The target is the NIF system FeS cluster assembly NifU N-terminal domain-containing protein from Mycoplasmopsis gallinacea.

Target sequence: MHFNPNDAREIIMSNYKKAKEHKNVFHFVSETCSDDIFLYAKFENDVLVDYDYTAKGCSVFLSATEIFLNLVKNKTRNQIKELYALFDQFINQENLTEEQVKSLGDLWVFFNVKTHLNRVACALLTPKNLEKL

Starting minibinder sequence: SMSNEEMKEFIKEKFREHGYEITISDLKLLLILEAILKLSDGVFTEKDKEKMARVFGVSVEEFEKMAPILLEVYEELARQ

All structures and effects on binding are computed rather than measured.

In silico, D26N should lower affinity for the target, and the starting sequence remains the working design. In the binder's second helix, Asp26 lies against target Lys20, whereas Asn26 hydrogen-bonds to target His22. Contacts form elsewhere, but binder Asn4 loses its hydrogen bonds to the backbone of target Asn15 and Ala19. That loss, or the removal of a negative charge near a lysine, may account for the decline.

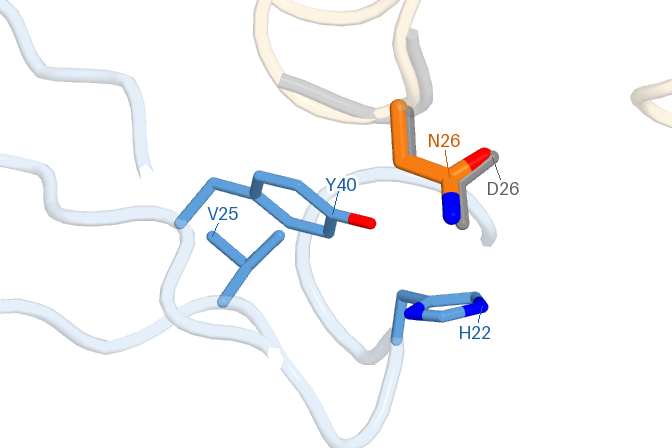
D26N with target His22, Val25 and Tyr40 in blue, the old side chain in gray and the new in orange, and the old binder laid onto the new pose. These views use one predicted model apiece and draw its polar contacts as dashes; the description keeps to bonds found in a majority of the models.

In terms of predicted binding, L30W is neither a gain nor a loss relative to the working design. Leu30, in the binder's second helix, contacts target Tyr16, Lys20 and His22. The larger tryptophan gives up His22 and additionally reaches target Ala19, Val25 and Phe38, while binder Ser25 gains a hydrogen bond to target Asp52. The contacts do not explain why this broader coverage brings no benefit, and the variant is not adopted.

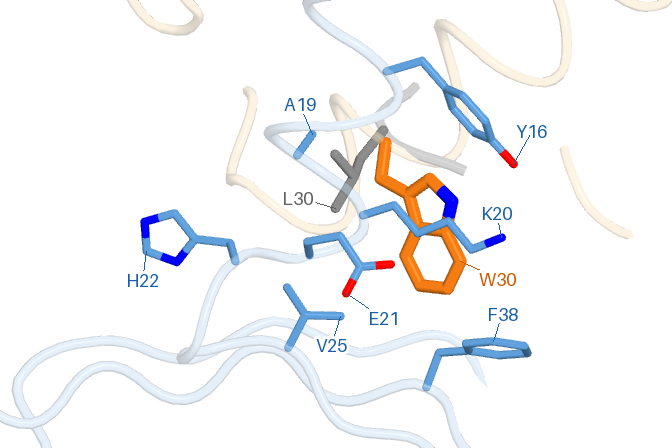
L30W with target Tyr16, Ala19, Lys20, His22, Val25 and Phe38.

Judged against the working design, N4L/L30W/L31F is predicted to confer improved binding, and all three mutations are carried forward. In the binder's first helix, Leu4 keeps the backbone hydrogen bond to target Asn15 and replaces the asparagine's side-chain hydrogen bonds with packing across target Asn15, Lys18 and Ala19. In the second helix, Trp30 again extends to target Val25 and Phe38, and Phe31 rests on target Phe38 and Thr54, where leucine only grazed Phe38. Greater burial of nonpolar surface is a plausible cause. Since L30W alone is neutral, the gain appears to need at least one of the other mutations.

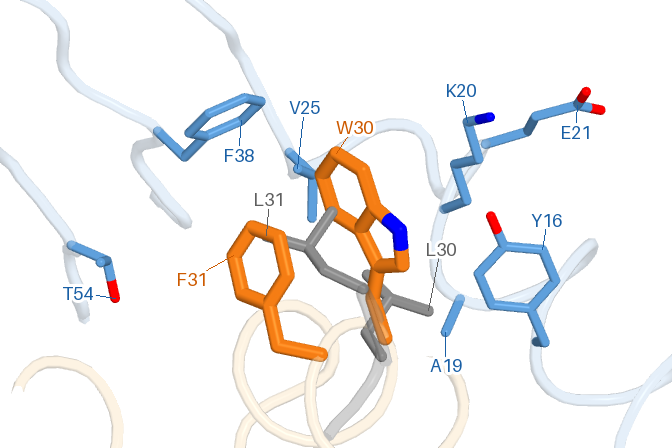
L30W and L31F with target Tyr16, Ala19, Lys20, Val25, Phe38 and Thr54.

Bearing the A78G mutation, the binder is expected to bind the target less strongly, so Ala78 stays. This residue in the binder's fourth helix touches target Phe3 and forms a backbone-to-backbone hydrogen bond with target Asn4. Glycine preserves the bond but has no methyl group to offer Phe3, and binder Tyr74 trades its hold on target Pro5 for contact with Phe3. Lost packing and glycine's flexibility may together loosen this end of the helix.

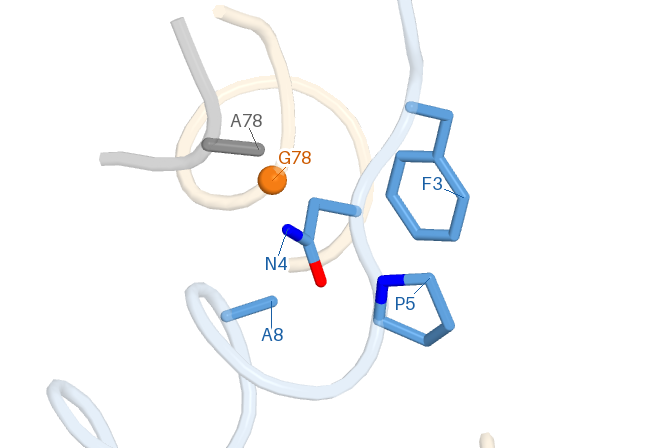
A78G with target Phe3, Asn4, Pro5 and Ala8.

The L37I variant is predicted to bind far less avidly than the working design and is set aside. Leu37, in the binder's second helix, sits against target Arg9, Ile12, Met13 and Tyr16, and isoleucine retains all but Arg9. So modest a change in contacts does not fully explain the size of the drop. Isoleucine branches closer to the backbone, which may suit both the helix and this surface less well.

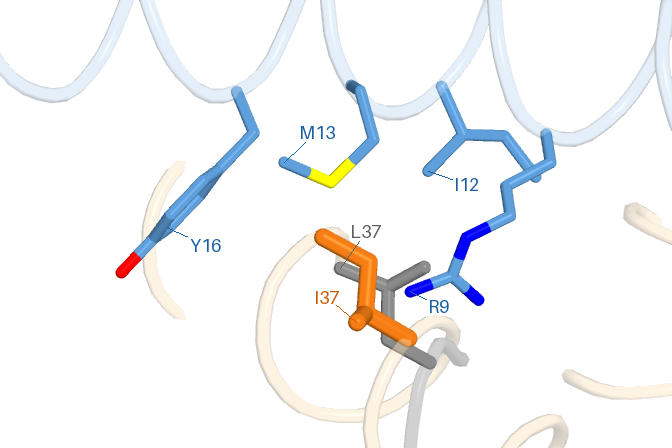
L37I with target Arg9, Ile12, Met13 and Tyr16.

In silico, S25N should raise affinity for the target, and it joins the working design. Binder Ser25, in the loop before the second helix, contacts target Tyr40 and both touches and hydrogen-bonds to target Asp52. Asparagine keeps the Tyr40 contact and the hydrogen bond without acquiring a new partner. Its longer amide may meet the carboxylate at a better angle, although the contacts alone do not account for the gain.

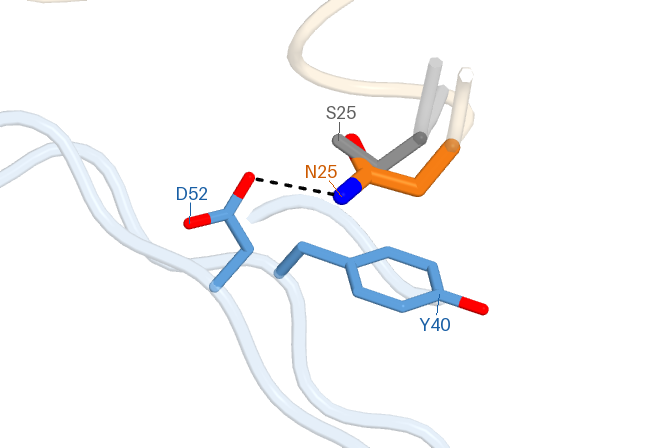
S25N with target Tyr40 and Asp52.

In terms of modelled binding, Y74M is a step backward from the working design, which keeps its tyrosine. From the binder's fourth helix, Tyr74 lies against target Ala8, Arg9 and Ile12 and hydrogen-bonds to the backbone of target Pro5. Methionine reproduces the packing but has no hydroxyl for the bond. This suggests that the polar anchor matters, though contacts around binder Asn25 and Asp26 also rearrange.

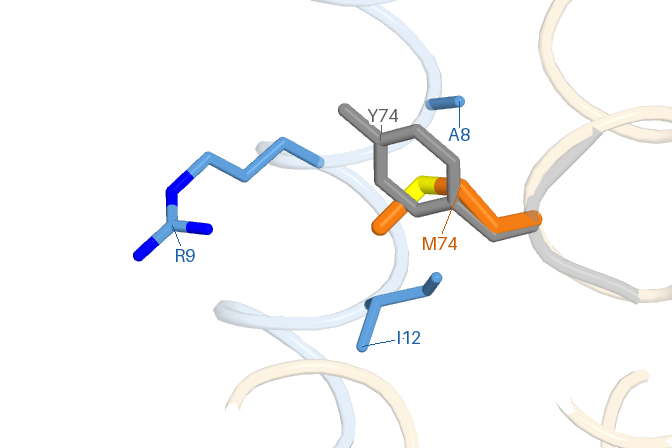
Y74M with target Ala8, Arg9 and Ile12, the old binder laid onto the new pose.

Judged against the working design, L27Q confers greatly diminished binding in the prediction and is rejected. Leu27, early in the binder's second helix, nestles among the target's strand residues Val25, Phe38, Leu39, Tyr40 and Tyr53. Glutamine holds only Val25 and Phe38, adding a hydrogen bond to the backbone of the latter. A polar amide is costly to strip of water, and the new bond apparently cannot repay the lost hydrophobic contact.

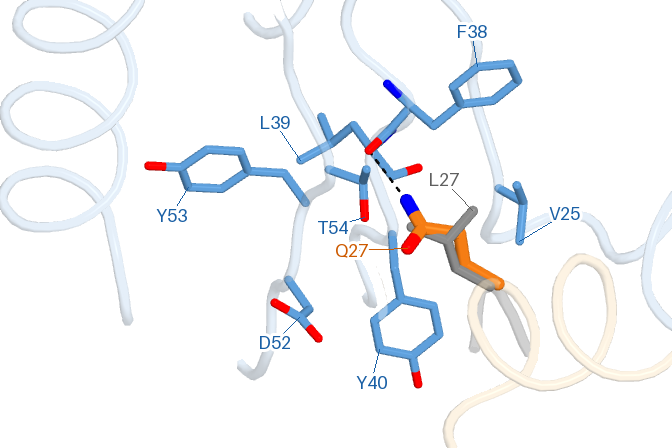
L27Q with target Val25, Phe38, Leu39, Tyr40 and Tyr53.

Bearing the M7K mutation, the binder is predicted to bind much less strongly, and methionine is retained. Met7, in the binder's first helix, leans on target Asn15. The lysine variant cannot be placed reliably on the target, so its contacts are unknown. A charge in place of a nonpolar side chain could disturb either the interface or the binder's own packing.

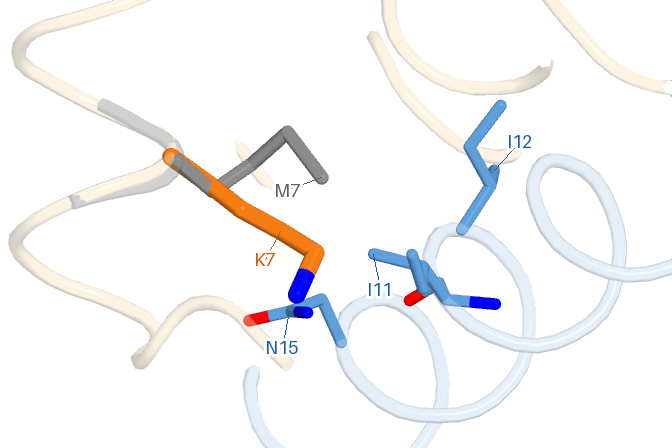
M7K with target Ile11, Ile12 and Asn15, the variant laid onto the earlier design's pose.

The K28M variant is expected to bind far less avidly than the working design, so Lys28 stays. This residue in the binder's second helix only brushes target Asp52, and methionine makes no consistent contact with the target. Direct contacts therefore do not explain the result. Electrostatic attraction acts beyond touching distance, however, and the lysine's positive charge may be useful near the aspartate.

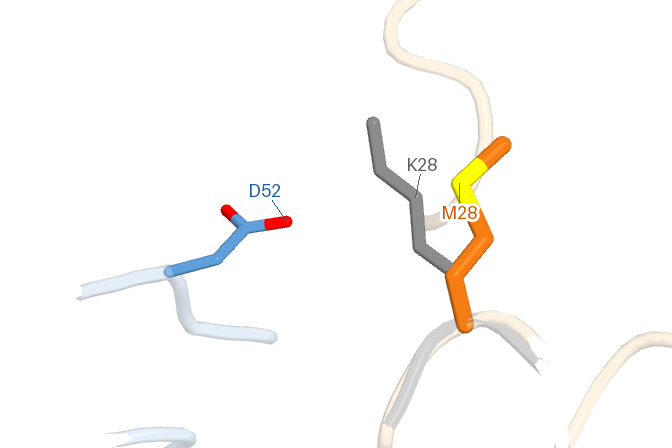
K28M with target Asp52.

In silico, M2I should raise affinity for the target, and it is carried forward. In the binder's N-terminal loop, Met2 forms a backbone hydrogen bond to target Asn15. Isoleucine keeps that bond and also settles against target Ile11. Its compact, less flexible side chain probably makes a steadier hydrophobic partner for Ile11, which methionine reaches in only some of the modelled complexes.

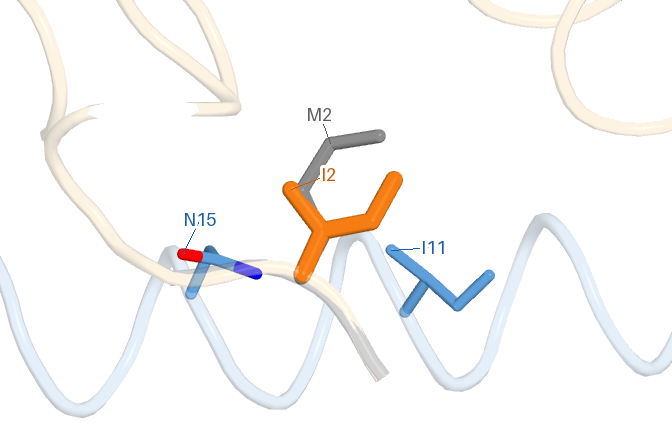
M2I with target Ile11 and Asn15.

In terms of predicted binding, S3E/V55H/A78L is a large step backward, and the working design is unchanged. Binder position 3, in the N-terminal loop, and position 55, in the third helix, have only glancing target contact before and after. Binder Leu78 shifts onto target Pro5 and Ala8, giving up alanine's contact with target Phe3 and its backbone hydrogen bond with target Asn4. Binder Leu27 also parts from target Val25 and Phe38. Excess bulk at position 78 may displace the binder, but no single mutation can be assigned the loss.

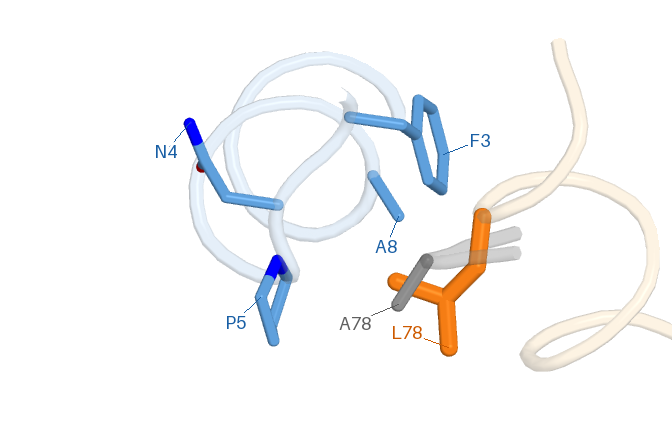
A78L with target Phe3, Asn4, Pro5 and Ala8.

Judged against the working design, N25D is computed to confer sharply diminished binding and is not kept. The binder's loop residue still touches target Tyr40, but its hydrogen bond to target Asp52 gives way to a close approach of negative charges. Because asparagine and aspartate are nearly the same shape, repulsion and the missing hydrogen-bond donor are the likely causes.

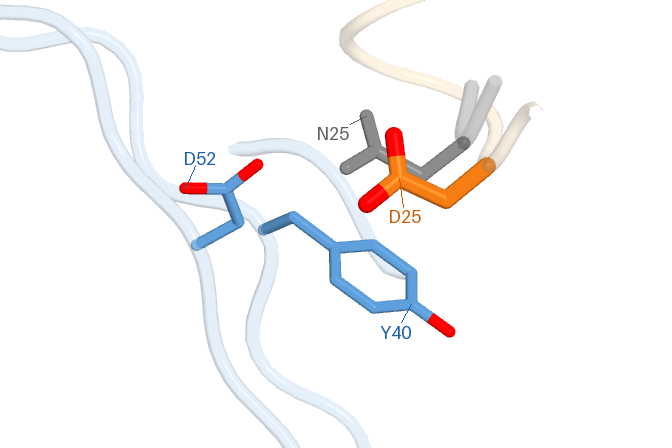
N25D with target Tyr40 and Asp52.

Bearing the L27Y mutation, the binder is expected to bind far less strongly, and Leu27 remains. Tyrosine contacts target Tyr40, Asp52 and Tyr53 and hydrogen-bonds to the Tyr53 backbone, but abandons target Val25, Phe38 and Leu39. Binder Asn25 also loses its bond to target Asp52. Taken with L27Q, this suggests that the site favors an aliphatic side chain of leucine's size over a longer one offering a hydrogen bond.

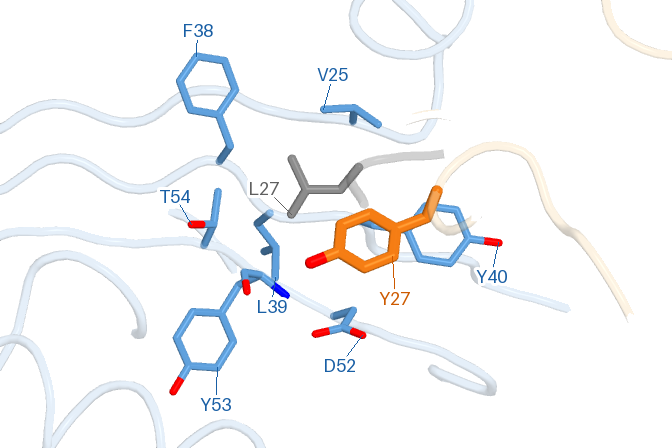
L27Y with target Val25, Phe38, Leu39, Tyr40, Asp52 and Tyr53.

The L29I/E34R/Q80L variant is predicted to bind much less avidly than the working design and is discarded. In the binder's second helix, Ile29 scarcely reaches target Ala19, against which leucine rested, while Arg34 touches target Tyr16 as glutamate did. At the binder's C-terminus, Leu80 loses glutamine's marginal contact with target His2. Branching near the backbone at position 29 or charge reversal at position 34 could contribute, but their effects cannot be separated.

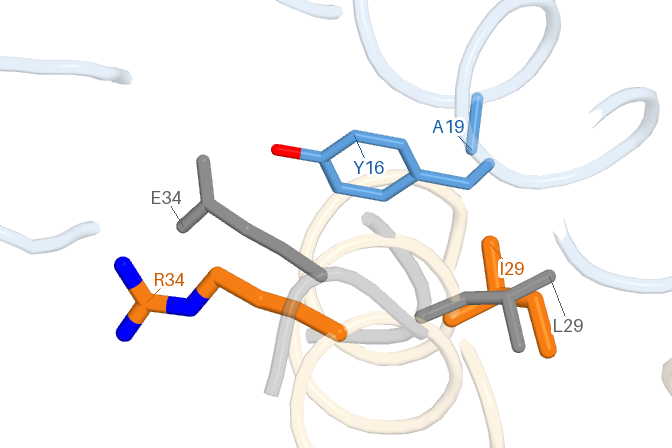
E34R and L29I with target Tyr16 and Ala19.

In silico, L4D/D41N/E75K should greatly lower affinity for the target, and none of it is adopted. Binder Asp4 gains a salt bridge to target Lys18 but forfeits leucine's packing and the backbone hydrogen bond to target Asn15. In the binder's second helix, neutral Asn41 loses the salt bridge to target Arg9, and in the fourth, Lys75 loses a faint contact with target Phe3. The new ion pair seems insufficient to offset these losses, whose individual shares are unknown.

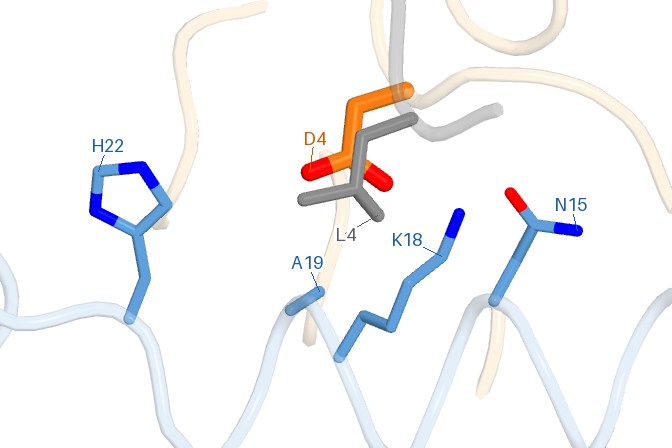
L4D with target Asn15, Lys18, Ala19 and His22.

In terms of computed binding, N25D/W30F/E34D falls far behind the working design and is not retained. Binder Asp25 again brings a like charge close to target Asp52. Binder Phe30 covers most of tryptophan's footprint but misses target Val25, and binder Asp34 maintains contact with target Tyr16. N25D is strongly unfavorable alone and may suffice to explain the result, so little can be concluded about the other mutations.

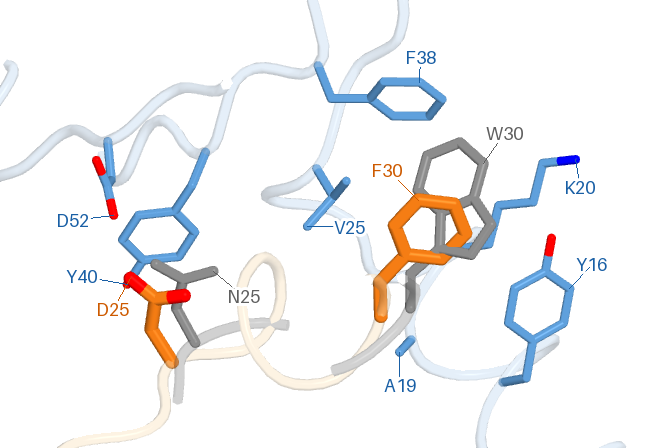
W30F and N25D with target Tyr16, Ala19, Lys20, Val25, Phe38, Tyr40 and Asp52.

The best design overall carries M2I/N4L/S25N/L30W/L31F. It is predicted to bind far better than the starting minibinder, and its interface is modelled with confidence.

Final sequence: SISLEEMKEFIKEKFREHGYEITINDLKLWFILEAILKLSDGVFTEKDKEKMARVFGVSVEEFEKMAPILLEVYEELARQ

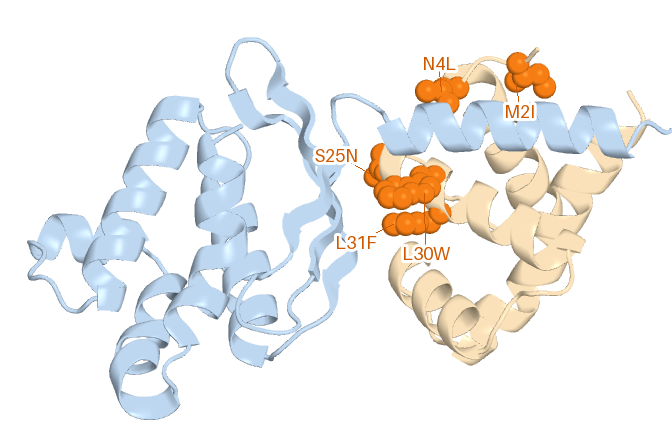
The whole final complex, with the target in pale blue, the binder in pale orange and side chains that differ from the start as orange spheres.

The predictions favor a binder that covers the target's helical face and neighboring strands with closely fitted nonpolar side chains, many from its second helix. Binder Leu27 fits the strand surface around target Val25, Phe38 and Tyr40, while binder Leu33 and Leu37 cover the helical surface around target Ile12. Binder Trp30 spans target Tyr16 and Phe38, with Phe31 beside it, although these aromatics show a benefit only as a set with binder Leu4. Near the binder's N-terminus, isoleucine is preferred at position 2, against target Ile11, and methionine over lysine at position 7. Alanine suits position 78, where it touches target Phe3 and allows a backbone hydrogen bond with target Asn4.

Around this core, the favored polar residues complement specific partners. Target Asp52 is best served by a neutral hydrogen-bond donor, binder Asn25, with binder Lys28 nearby. Binder Tyr74 anchors to the backbone of target Pro5, and aspartate is preferred to asparagine at binder position 26. Binder Asp41 pairs with target Arg9, though its contribution is not isolated. The predictions disfavor a negative charge at position 25, methionine at 28 or 74, polar or bulky replacements at 27, isoleucine at 37 and glycine at 78. They also argue against giving up well-fitted hydrophobic packing for a new hydrogen bond or salt bridge.